# Reading a nanobody interface with Rap1 GTPase-GDP dissociation stimulator 1-like protein

The starting design is a nanobody (VHH) of 125 residues, set against a largely helical surface of its target. That target is Rap1 GTPase-GDP dissociation stimulator 1-like isoform X1 from Physeter macrocephalus, possibly just one domain of it.

Target sequence: MLSAGVTEAVLKFLKSEMPPVQFKLLGTLRMLIDAQAEAAEQLGTNVKLVERLVEWCEAKDHAGVMGESNRLLSALIRHSKSKVSPGGNRSFIYEID

Starting design: QVQLQESGGGLVQAGGSLRLSCAASGRTLSLYAIGWFRQAPGKEREFVAAIRWVGTKTKYVDSVKGRFTISRDNSKNTVYLEMNSLKPEDTAVYYCGAGTILSERALELGEADYWGQGTQVTVSS

Here is the predicted structure of the unmutated complex.
């Protein structure tokens, strides 16, 4: 579970219009969901984050940010459709020890 | 992981109005768009309108533009379809369906990942 402080920091950087900041944020978010399966659900419920990812995915002005936004959205969607054990294995659904 | 329930259907005279509701539940609704669809007897289910849970974009099939308005209330996890100037050809079972924001074209083609059970709308002449 992401703390409220981490979530607030992420939302602050969402306002940046600078591609290097956007790209670093997207990479950080990918690392967070890879490390904590529950983070994907938490991030996917964040309306402002999803709105911003859609904006970047649909923008025509930075292919790298578009690509990473698409990959992050795709990952969030995959998590929304599966039951995932703690520890991040997302290939299948099974009981948690 | 999205559950949908329609309500608000009924019988109405041509020229009348109805408001349909689609109550949604799920943990990551923001990743989805909700579409309204309709299916008349003997016909394929067809797309009517769609809205994302985030942002302001909406989409309508041409035959309902200016007559129907899709909207949402995120505090109630509900999507609405305001139907005005109803015609007998609008008679159908109306469904709400959910598809991801990355597959919205599938919604426009009448496909969705999750479906409600439908609500009947009958427009008499």
């Amino acid at each position: 579970m992401l703390s409220a402080g981490v979530t607030e920091a992420v939302l602050k950087f969402l306002k940046s219009e600078m591609p290097p900041v956007q790209f670093k944020l997207l990479g950080t978010l990918r690392m967070l969901i890879d490390a904590q399966a529950e983070a994907a659900e938490q991030l996917g419920t964040n309306v402002k984050l999803v709105e911003r990812l859609v904006e970047w995915c649909e923008a025509k002005d930075h292919a790298g940010v578009m690509g990473e936004s698409n990959r992050l959205l795709s990952a969030l969607i995959r998590h929304s459709k599966s039951k995932v054990s703690p520890g991040g294995n997302r290939s299948f659904i099974y009981e948690i020890d | 992981q999205v559950q949908l329930q329609e309500s608000g259907g009924g019988l109405v005279q041509a020229g009348g109005s109805l408001r349909l509701s689609c109550a949604a539940s799920g943990r990551t609704l923001s990743l989805y768009a909700i579409g309204w669809f309709r299916q008349a007897p003997g016909k394929e289910r067809e797309f009517v309108a769609a809205i994302r849970w985030v942002g302001t974009k909406t989409k309508y099939v041409d035959s309902v533009k200016g007559r129907f308005t899709i909207s949402r209330d995120n505090s109630k996890n509900t999507v609405y379809l305001e139907m005005n100037s109803l015609k007998p050809e609008d008679t159908a079972v109306y469904y709400c369906g959910a598809g991801t924001i990355l597959s919205e074209r599938a919604l426009e083609l009448g496909e969705a990942d999750y479906w409600g059970q439908g609500t009947q709308v009958t427009v008499s002449s």

Residues are numbered sequentially along each chain, not by an antibody scheme. All structures and binding changes here are a computational model's predictions, not laboratory observations.

The binder's CDR1 loop stretches from target Glu41 and Gly44 across the nonpolar Val50, Leu76 and Ile77 to Ser80. CDR2 meets target Val47, Val50, Glu51 and Glu58. CDR3 rests on target Leu73, Ser74 and Ile77, forms a salt bridge with Lys81, and holds binder Glu104 near the like-charged target Glu58. Each mutant is made from the best design so far and compared with it.

## Mutant 1

Q: Binder Ser30, in CDR1, hydrogen-bonds to the backbone of target Gly44 and packs against Val50. What does Ser30Asn do?

A: The mutant ranks higher and becomes the best design so far. Asn30 keeps those contacts and adds a hydrogen bond to the backbone of target Thr45. Its longer amide side chain probably reaches backbone groups that serine cannot.

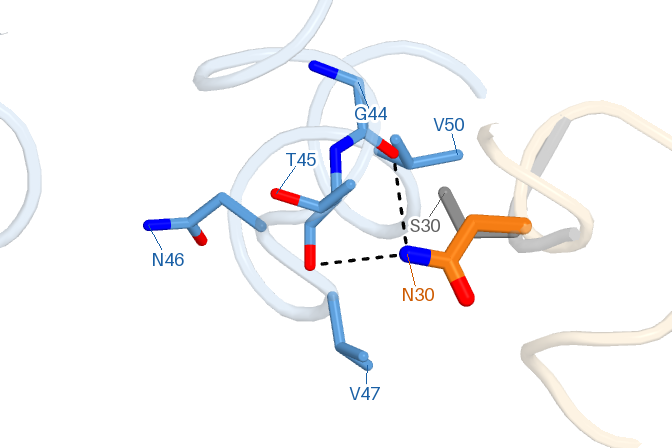
Ser30Asn near target Gly44, Thr45 and Val50, with the old side chain gray, the new one orange and target residues blue. Throughout, dashed lines are the polar contacts of just the one model drawn; the text follows the consensus of the predictions, so the two can differ.

## Mutant 2

Q: Binder Arg27 (CDR1), Arg52 (CDR2) and Asp113 (CDR3) form salt bridges with target Glu41, Glu58 and Lys81, respectively. How does Arg27Lys + Arg52Gly + Asp113Val fare?

A: It is far inferior by the score, and the model cannot place it reliably. Lysine preserves the charge at 27, but glycine and valine cannot form salt bridges. Those losses may matter, although no single substitution can be blamed.

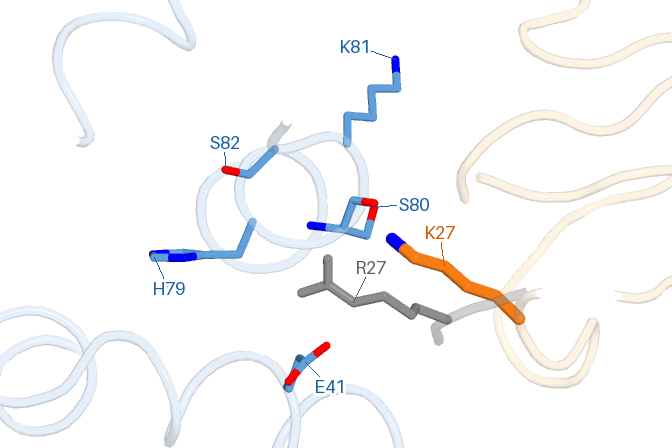
Arg27Lys overlaid on the earlier pose, near target Glu41, Ser80 and Lys81.

## Mutant 3

Q: Binder Tyr32, in CDR1, hydrogen-bonds to target Ser80. What follows from Tyr32Lys?

A: The predicted effect is strongly negative, and no dependable binding arrangement emerges. Lysine can donate hydrogen bonds, but a flexible, charged chain is probably a poor replacement for a flat aromatic ring.

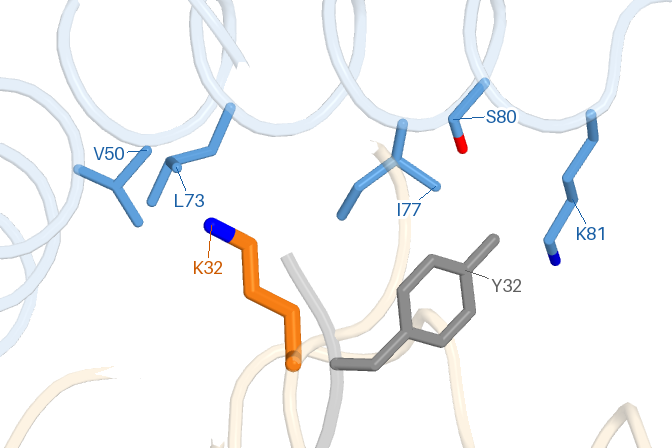
Tyr32Lys overlaid on the earlier pose, near target Ile77, Ser80 and Lys81.

## Mutant 4

Q: Binder Ile101, in CDR3, packs against target Leu73. What is the effect of Ile101Asp?

A: It is predicted to destabilize the complex greatly, leaving the binder's position uncertain. A carboxylate pressed against leucine would give up water without gaining a polar partner, which may explain the result.

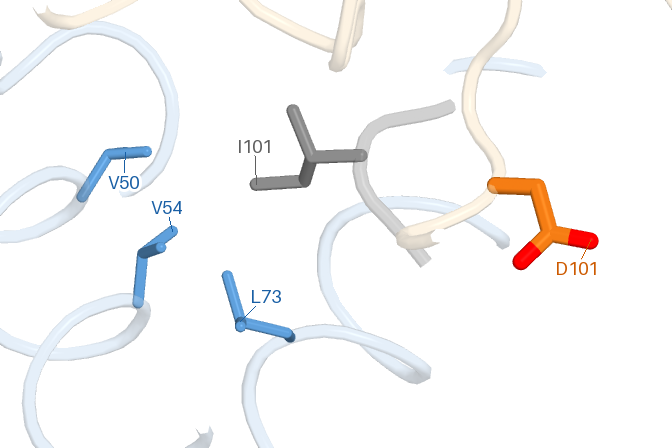
Ile101Asp overlaid on the earlier pose, near target Val50, Val54 and Leu73.

## Mutant 5

Q: With binder Ile101 again resting on target Leu73, how does Ile101Tyr compare?

A: This mutant ranks much lower, also without a trustworthy pose. Tyrosine offers nonpolar surface but is bulkier and ends in a hydroxyl. Together with the aspartate result, this suggests that the site prefers a compact, nonpolar side chain.

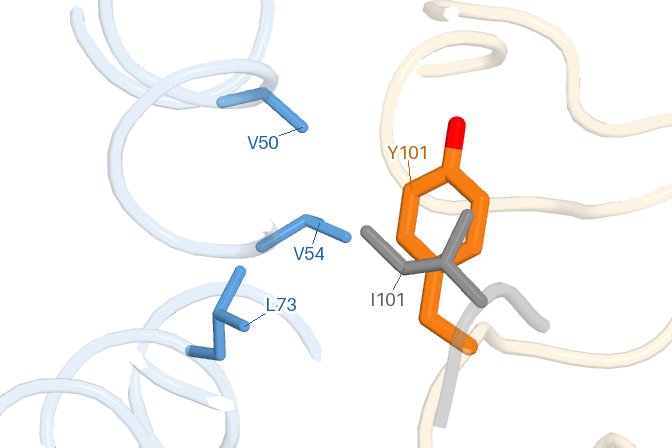
Ile101Tyr near target Val50, Val54 and Leu73.

## Mutant 6

Q: Binder Arg27 lies against target Glu41 and forms a salt bridge with it. What happens with Arg27Gln?

A: The ranking is essentially unchanged, so the best design so far keeps Arg27. Gln27 leaves target Glu41 and only grazes Ser80 and Lys83. Binder Tyr32 loses its hydrogen bond to target Ser80, while binder Val54 gains packing on target Val50 and the backbone of binder Gly55 bonds to target Glu51. The salt bridge appears dispensable, perhaps because these gains compensate.

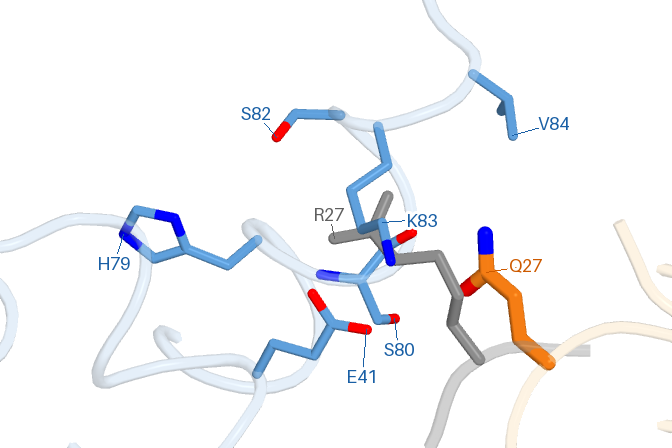
Arg27Gln near target Glu41, Ser80 and Lys83.

## Mutant 7

Q: In CDR2, binder Arg52 pairs with target Glu58 and binder Val54 packs on target Glu51. In CDR3, binder Leu102 covers target Leu73, Ser74 and Ile77. What does Arg52Lys + Val54Lys + Leu102Glu do?

A: By the model, the mutant is far less likely to bind, and its placement is unresolved. Putting glutamate on a mostly nonpolar patch is a plausible cause, but either lysine could also contribute.

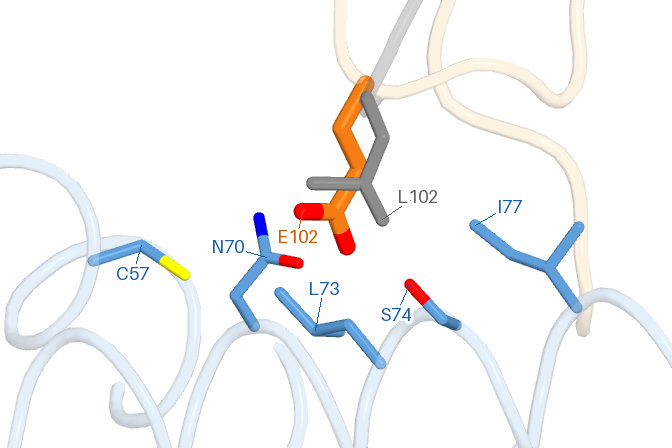
Leu102Glu overlaid on the earlier pose, near target Leu73, Ser74 and Ile77.

## Mutant 8

Q: In CDR1, binder Arg27 pairs with target Glu41, binder Thr28 touches target Glu41 and Ser80, and binder Leu31 sits on target Val50, Leu76 and Ile77. How does Arg27Asn + Thr28Asn + Leu31Met fare?

A: It ranks far lower. Asn27 only brushes target Glu41, Asn28 packs on and hydrogen-bonds to target Ser80, and Met31 keeps leucine's partners. Binder Tyr32 loses its bond to Ser80. Mutant 6 loses that bond and the salt bridge with little consequence, so the contacts do not readily explain this drop.

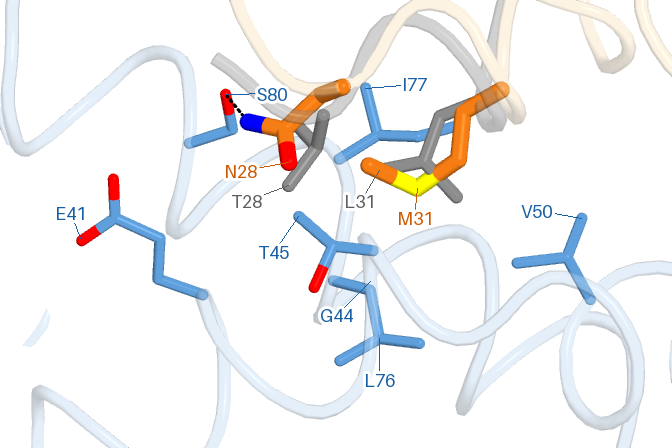
Thr28Asn and Leu31Met near target Glu41, Val50, Leu76, Ile77 and Ser80.

## Mutant 9

Q: In CDR3, binder Thr100 packs on target Ile77, while binder Ala106 and Leu109 have no consistent target contact. What comes of Thr100Gly + Ala106Lys + Leu109Lys?

A: The mutant is superior by the score, and all three substitutions carry forward. Gly100 has only slight contact with target Ile77, Lys106 grazes target Glu95, and Lys109 has no steady partner.

Elsewhere, binder Gln1 forms a backbone-to-backbone hydrogen bond with target Ser80, binder Leu31 reaches target Gly44, and binder Lys57 pairs with target Glu58. Binder Leu102 loses contact with target Ser74 and Ile77. The loop may settle differently, or added positive charge may suit this glutamate-rich surface, but the contributions cannot be separated.

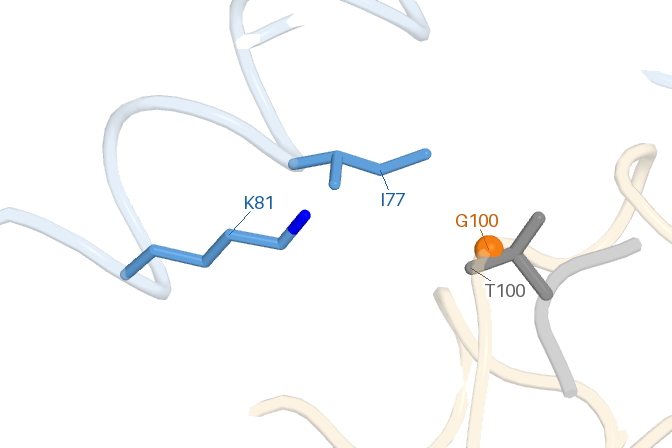
Thr100Gly near target Ile77 and Lys81.

## Mutant 10

Q: Binder Gly55, in CDR2, makes only marginal contact with target Glu51. What does Gly55Lys change?

A: The predicted effect is positive, making this the best design so far. Lys55 lies along target Glu51, Val54 and Glu55 and forms a salt bridge with Glu55. The bridge from binder Lys57 to target Glu58 disappears. A long, positive side chain on this acidic helix probably more than repays that loss.

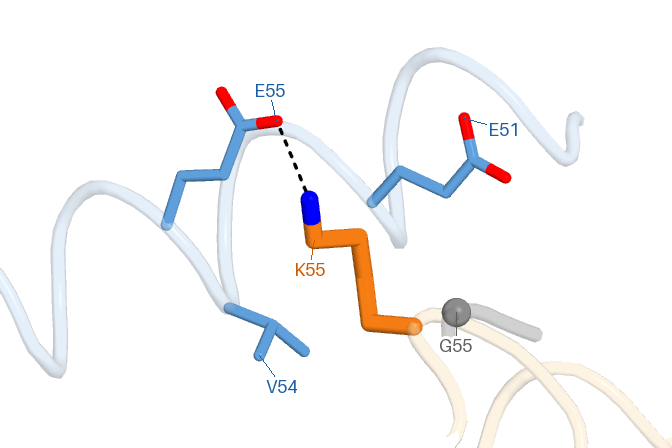
Gly55Lys near target Glu51, Val54 and Glu55.

## Mutant 11

Q: Binder Tyr32 hydrogen-bonds to target Ser80. Where does Tyr32Thr rank?

A: It ranks far lower, with no reliable pose. Threonine retains a hydroxyl, but on a much shorter side chain that probably supplies neither tyrosine's reach nor its bulk.

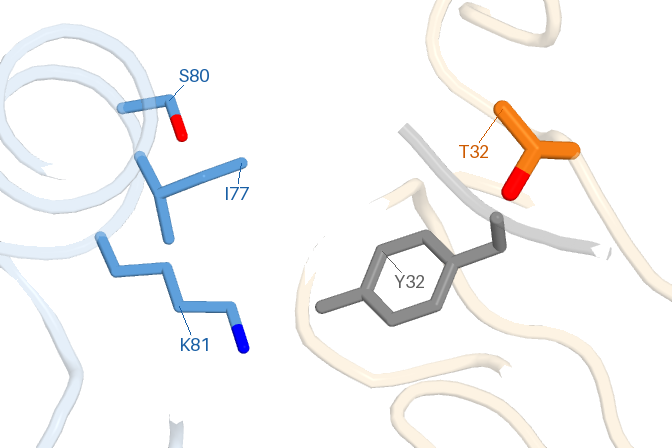
Tyr32Thr near target Ile77, Ser80 and Lys81.

## Mutant 12

Q: Binder Arg52 forms a salt bridge with target Glu58. What is the outcome of Arg52Ser?

A: The substitution is predicted to destabilize the complex severely, and the model finds no convincing placement. Short, neutral serine cannot make the bridge and may leave repulsion between binder Glu104 and target Glu58 unbalanced. The earlier glycine and lysine mutants also fare poorly, but only this one isolates position 52.

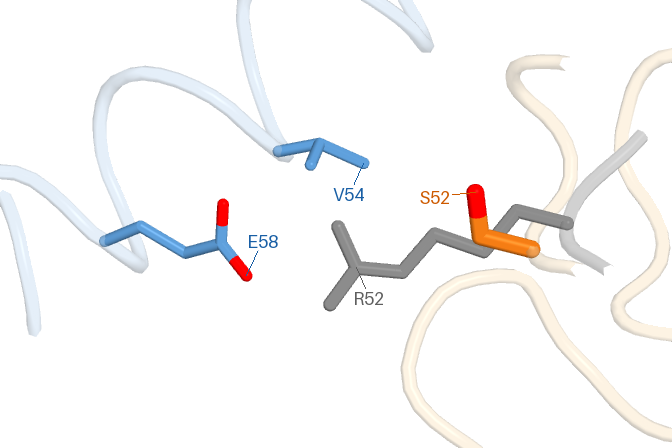
Arg52Ser overlaid on the earlier pose, near target Val54 and Glu58.

## Mutant 13

Q: Binder Leu31 now nestles against target Gly44, Val50, Leu76 and Ile77. What does Leu31Pro do?

A: Binding becomes much less likely, by the model, and the pose is uncertain. Proline is nonpolar, but it probably reaches less of the patch and may distort CDR1 by constraining the backbone.

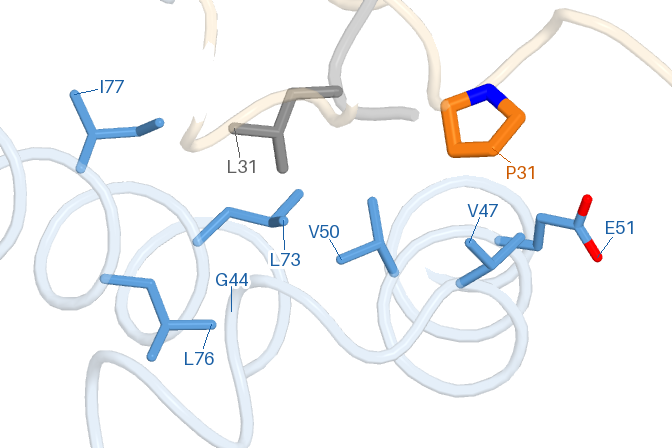
Leu31Pro near target Gly44, Val50, Leu76 and Ile77.

## Mutant 14

Q: Starting from the same contacts of binder Leu31 with target Gly44, Val50, Leu76 and Ile77, how does Leu31Asn fare?

A: The mutant is greatly inferior by the score and cannot be positioned with confidence. Asparagine branches much as leucine does, but its polar amide is probably ill suited to these hydrocarbon side chains.

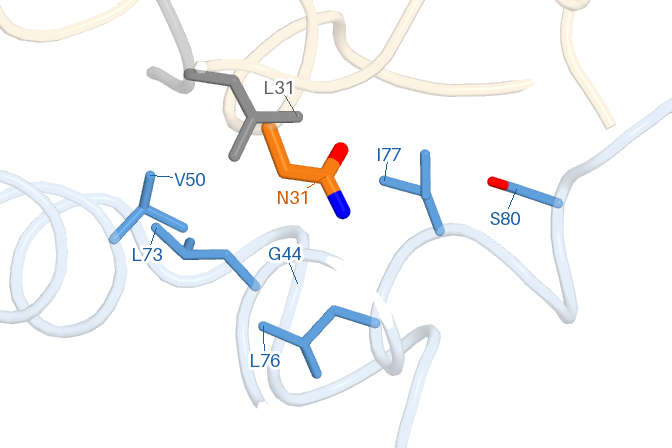
Leu31Asn near target Gly44, Val50, Leu76 and Ile77.

## Mutant 15

Q: Binder Leu31 covers target Gly44, Val50, Leu76 and Ile77. In CDR3, binder Asp113 and Tyr114 both touch target Lys81, Asp113 with a salt bridge. What follows from Leu31Tyr + Asp113Trp + Tyr114Glu?

A: The predicted effect is sharply negative. Tyr31 trades target Val50 for Ser80. Trp113 packs on target Ile77, Lys81 and Tyr94 without a salt bridge, and Glu114 has no lasting contact. Binder Thr28 moves from target Glu41 and Gly44 to Thr45. The larger rings may displace CDR1, and the lost charge pair may add to the cost, but neither effect is isolated.

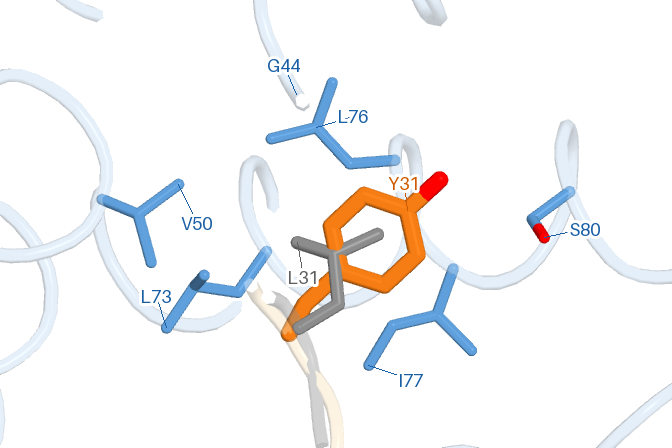
Leu31Tyr near target Gly44, Val50, Leu76, Ile77 and Ser80.

## Mutant 16

Q: Binder Tyr32 has target Ser80 as its hydrogen-bond partner. What is predicted for Tyr32Glu?

A: The mutant ranks much lower, and its binding arrangement is unclear. Glutamate could accept a bond from serine, but it removes the ring and probably brings charge too close to nonpolar target residues such as Ile77.

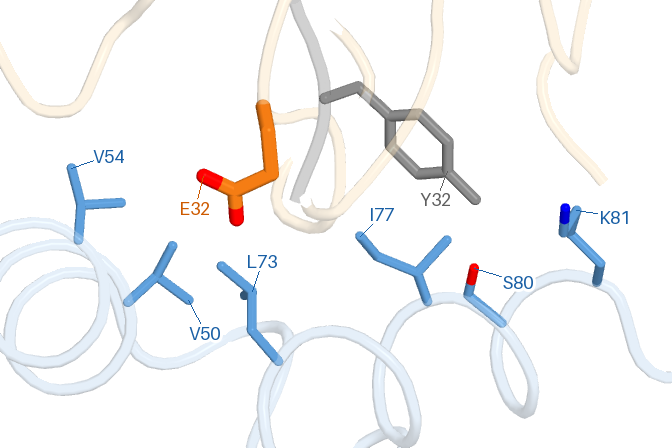
Tyr32Glu overlaid on the earlier pose, near target Ile77, Ser80 and Lys81.

## Mutant 17

Q: Binder Asn30 hydrogen-bonds to the backbone of target Gly44 and Thr45 and packs on Val47 and Val50. What does Asn30Asp do?

A: It is predicted to destabilize the complex substantially. Asp30 keeps only the contact with target Val47. Binder Thr28 leaves target Glu41 and Gly44, and binder Ile101 leaves target Val54, although binder Leu102 regains target Ser74 and Ile77. Unlike serine and asparagine, charged aspartate has no side-chain hydrogen to donate to backbone carbonyls, which probably explains the loss.

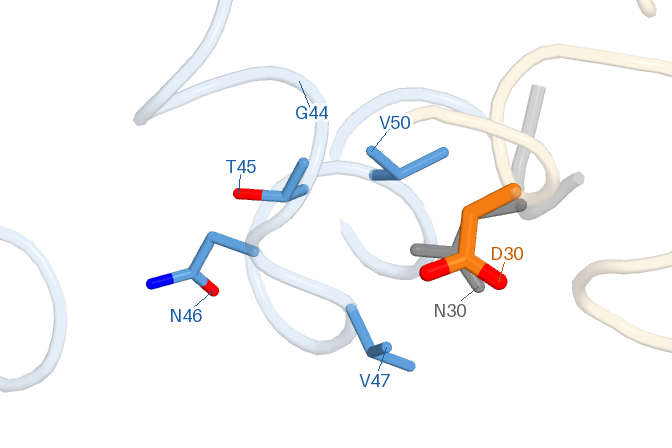
Asn30Asp near target Gly44, Thr45, Val47 and Val50.

## Mutant 18

Q: Binder Tyr32 reaches target Ser80 through a hydrogen bond. How does Tyr32Asp compare?

A: By the model, it is far less likely to bind, and no credible pose results. Lysine, threonine, glutamate and aspartate differ in charge but all lack the ring. Since mutant 6 tolerates losing the hydrogen bond, tyrosine's size and shape may matter more than that bond.

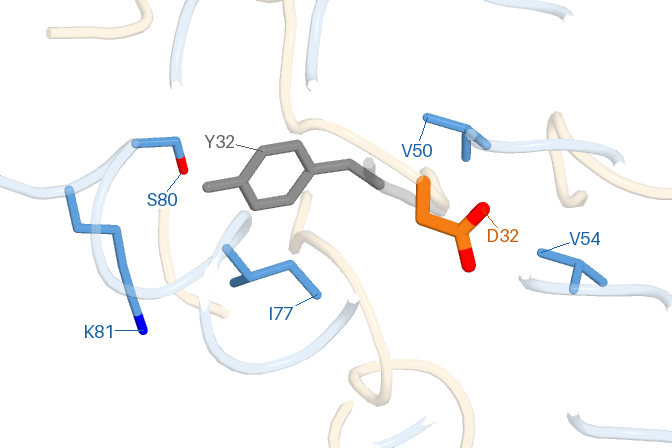
Tyr32Asp overlaid on the earlier pose, near target Ile77, Ser80 and Lys81.

## What the predictions favor

The best design overall is mutant 10, carrying Ser30Asn + Gly55Lys + Thr100Gly + Ala106Lys + Leu109Lys. It ranks far higher than the starting design, and its interface is predicted with confidence.

Final design: QVQLQESGGGLVQAGGSLRLSCAASGRTLNLYAIGWFRQAPGKEREFVAAIRWVKTKTKYVDSVKGRFTISRDNSKNTVYLEMNSLKPEDTAVYYCGAGGILSERKLEKGEADYWGQGTQVTVSS

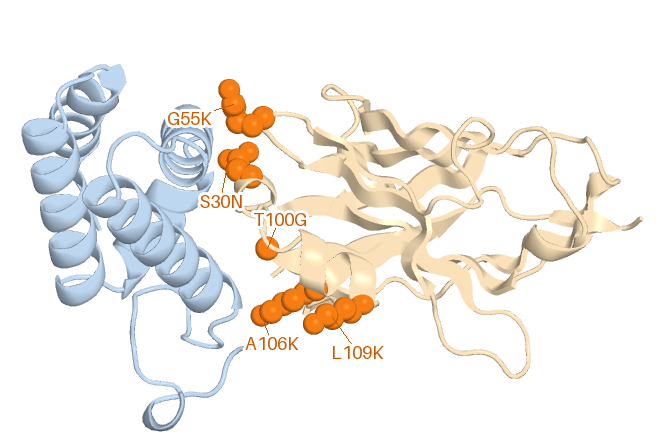
The whole final complex, with the target pale blue, the binder pale orange and side chains that differ from the start as orange spheres.

The predictions favor a nonpolar core of moderate-sized side chains. Binder Leu31 covers target Val50, Leu76 and Ile77, while binder Ile101 and Leu102 meet target Val54 and Leu73, though Leu102 is never changed alone. Beside this core, they favor tyrosine at binder position 32 and a neutral hydrogen-bond donor, preferably asparagine, at 30 for the backbone of target Gly44 and Thr45.

Along the acidic helix, long positive side chains are preferred: binder Arg52 for target Glu58 and binder Lys55 for target Glu55. Binder Asp113 pairs with target Lys81, but its individual value is untested, and the benefit of Gly100, Lys106 and Lys109 is predicted only as a set. Binder position 27 tolerates glutamine.

The predictions argue against aspartate at binder position 30, proline or a polar amide at 31, losing the ring at 32, a short neutral residue at 52, and an acidic or bulky aromatic side chain at 101.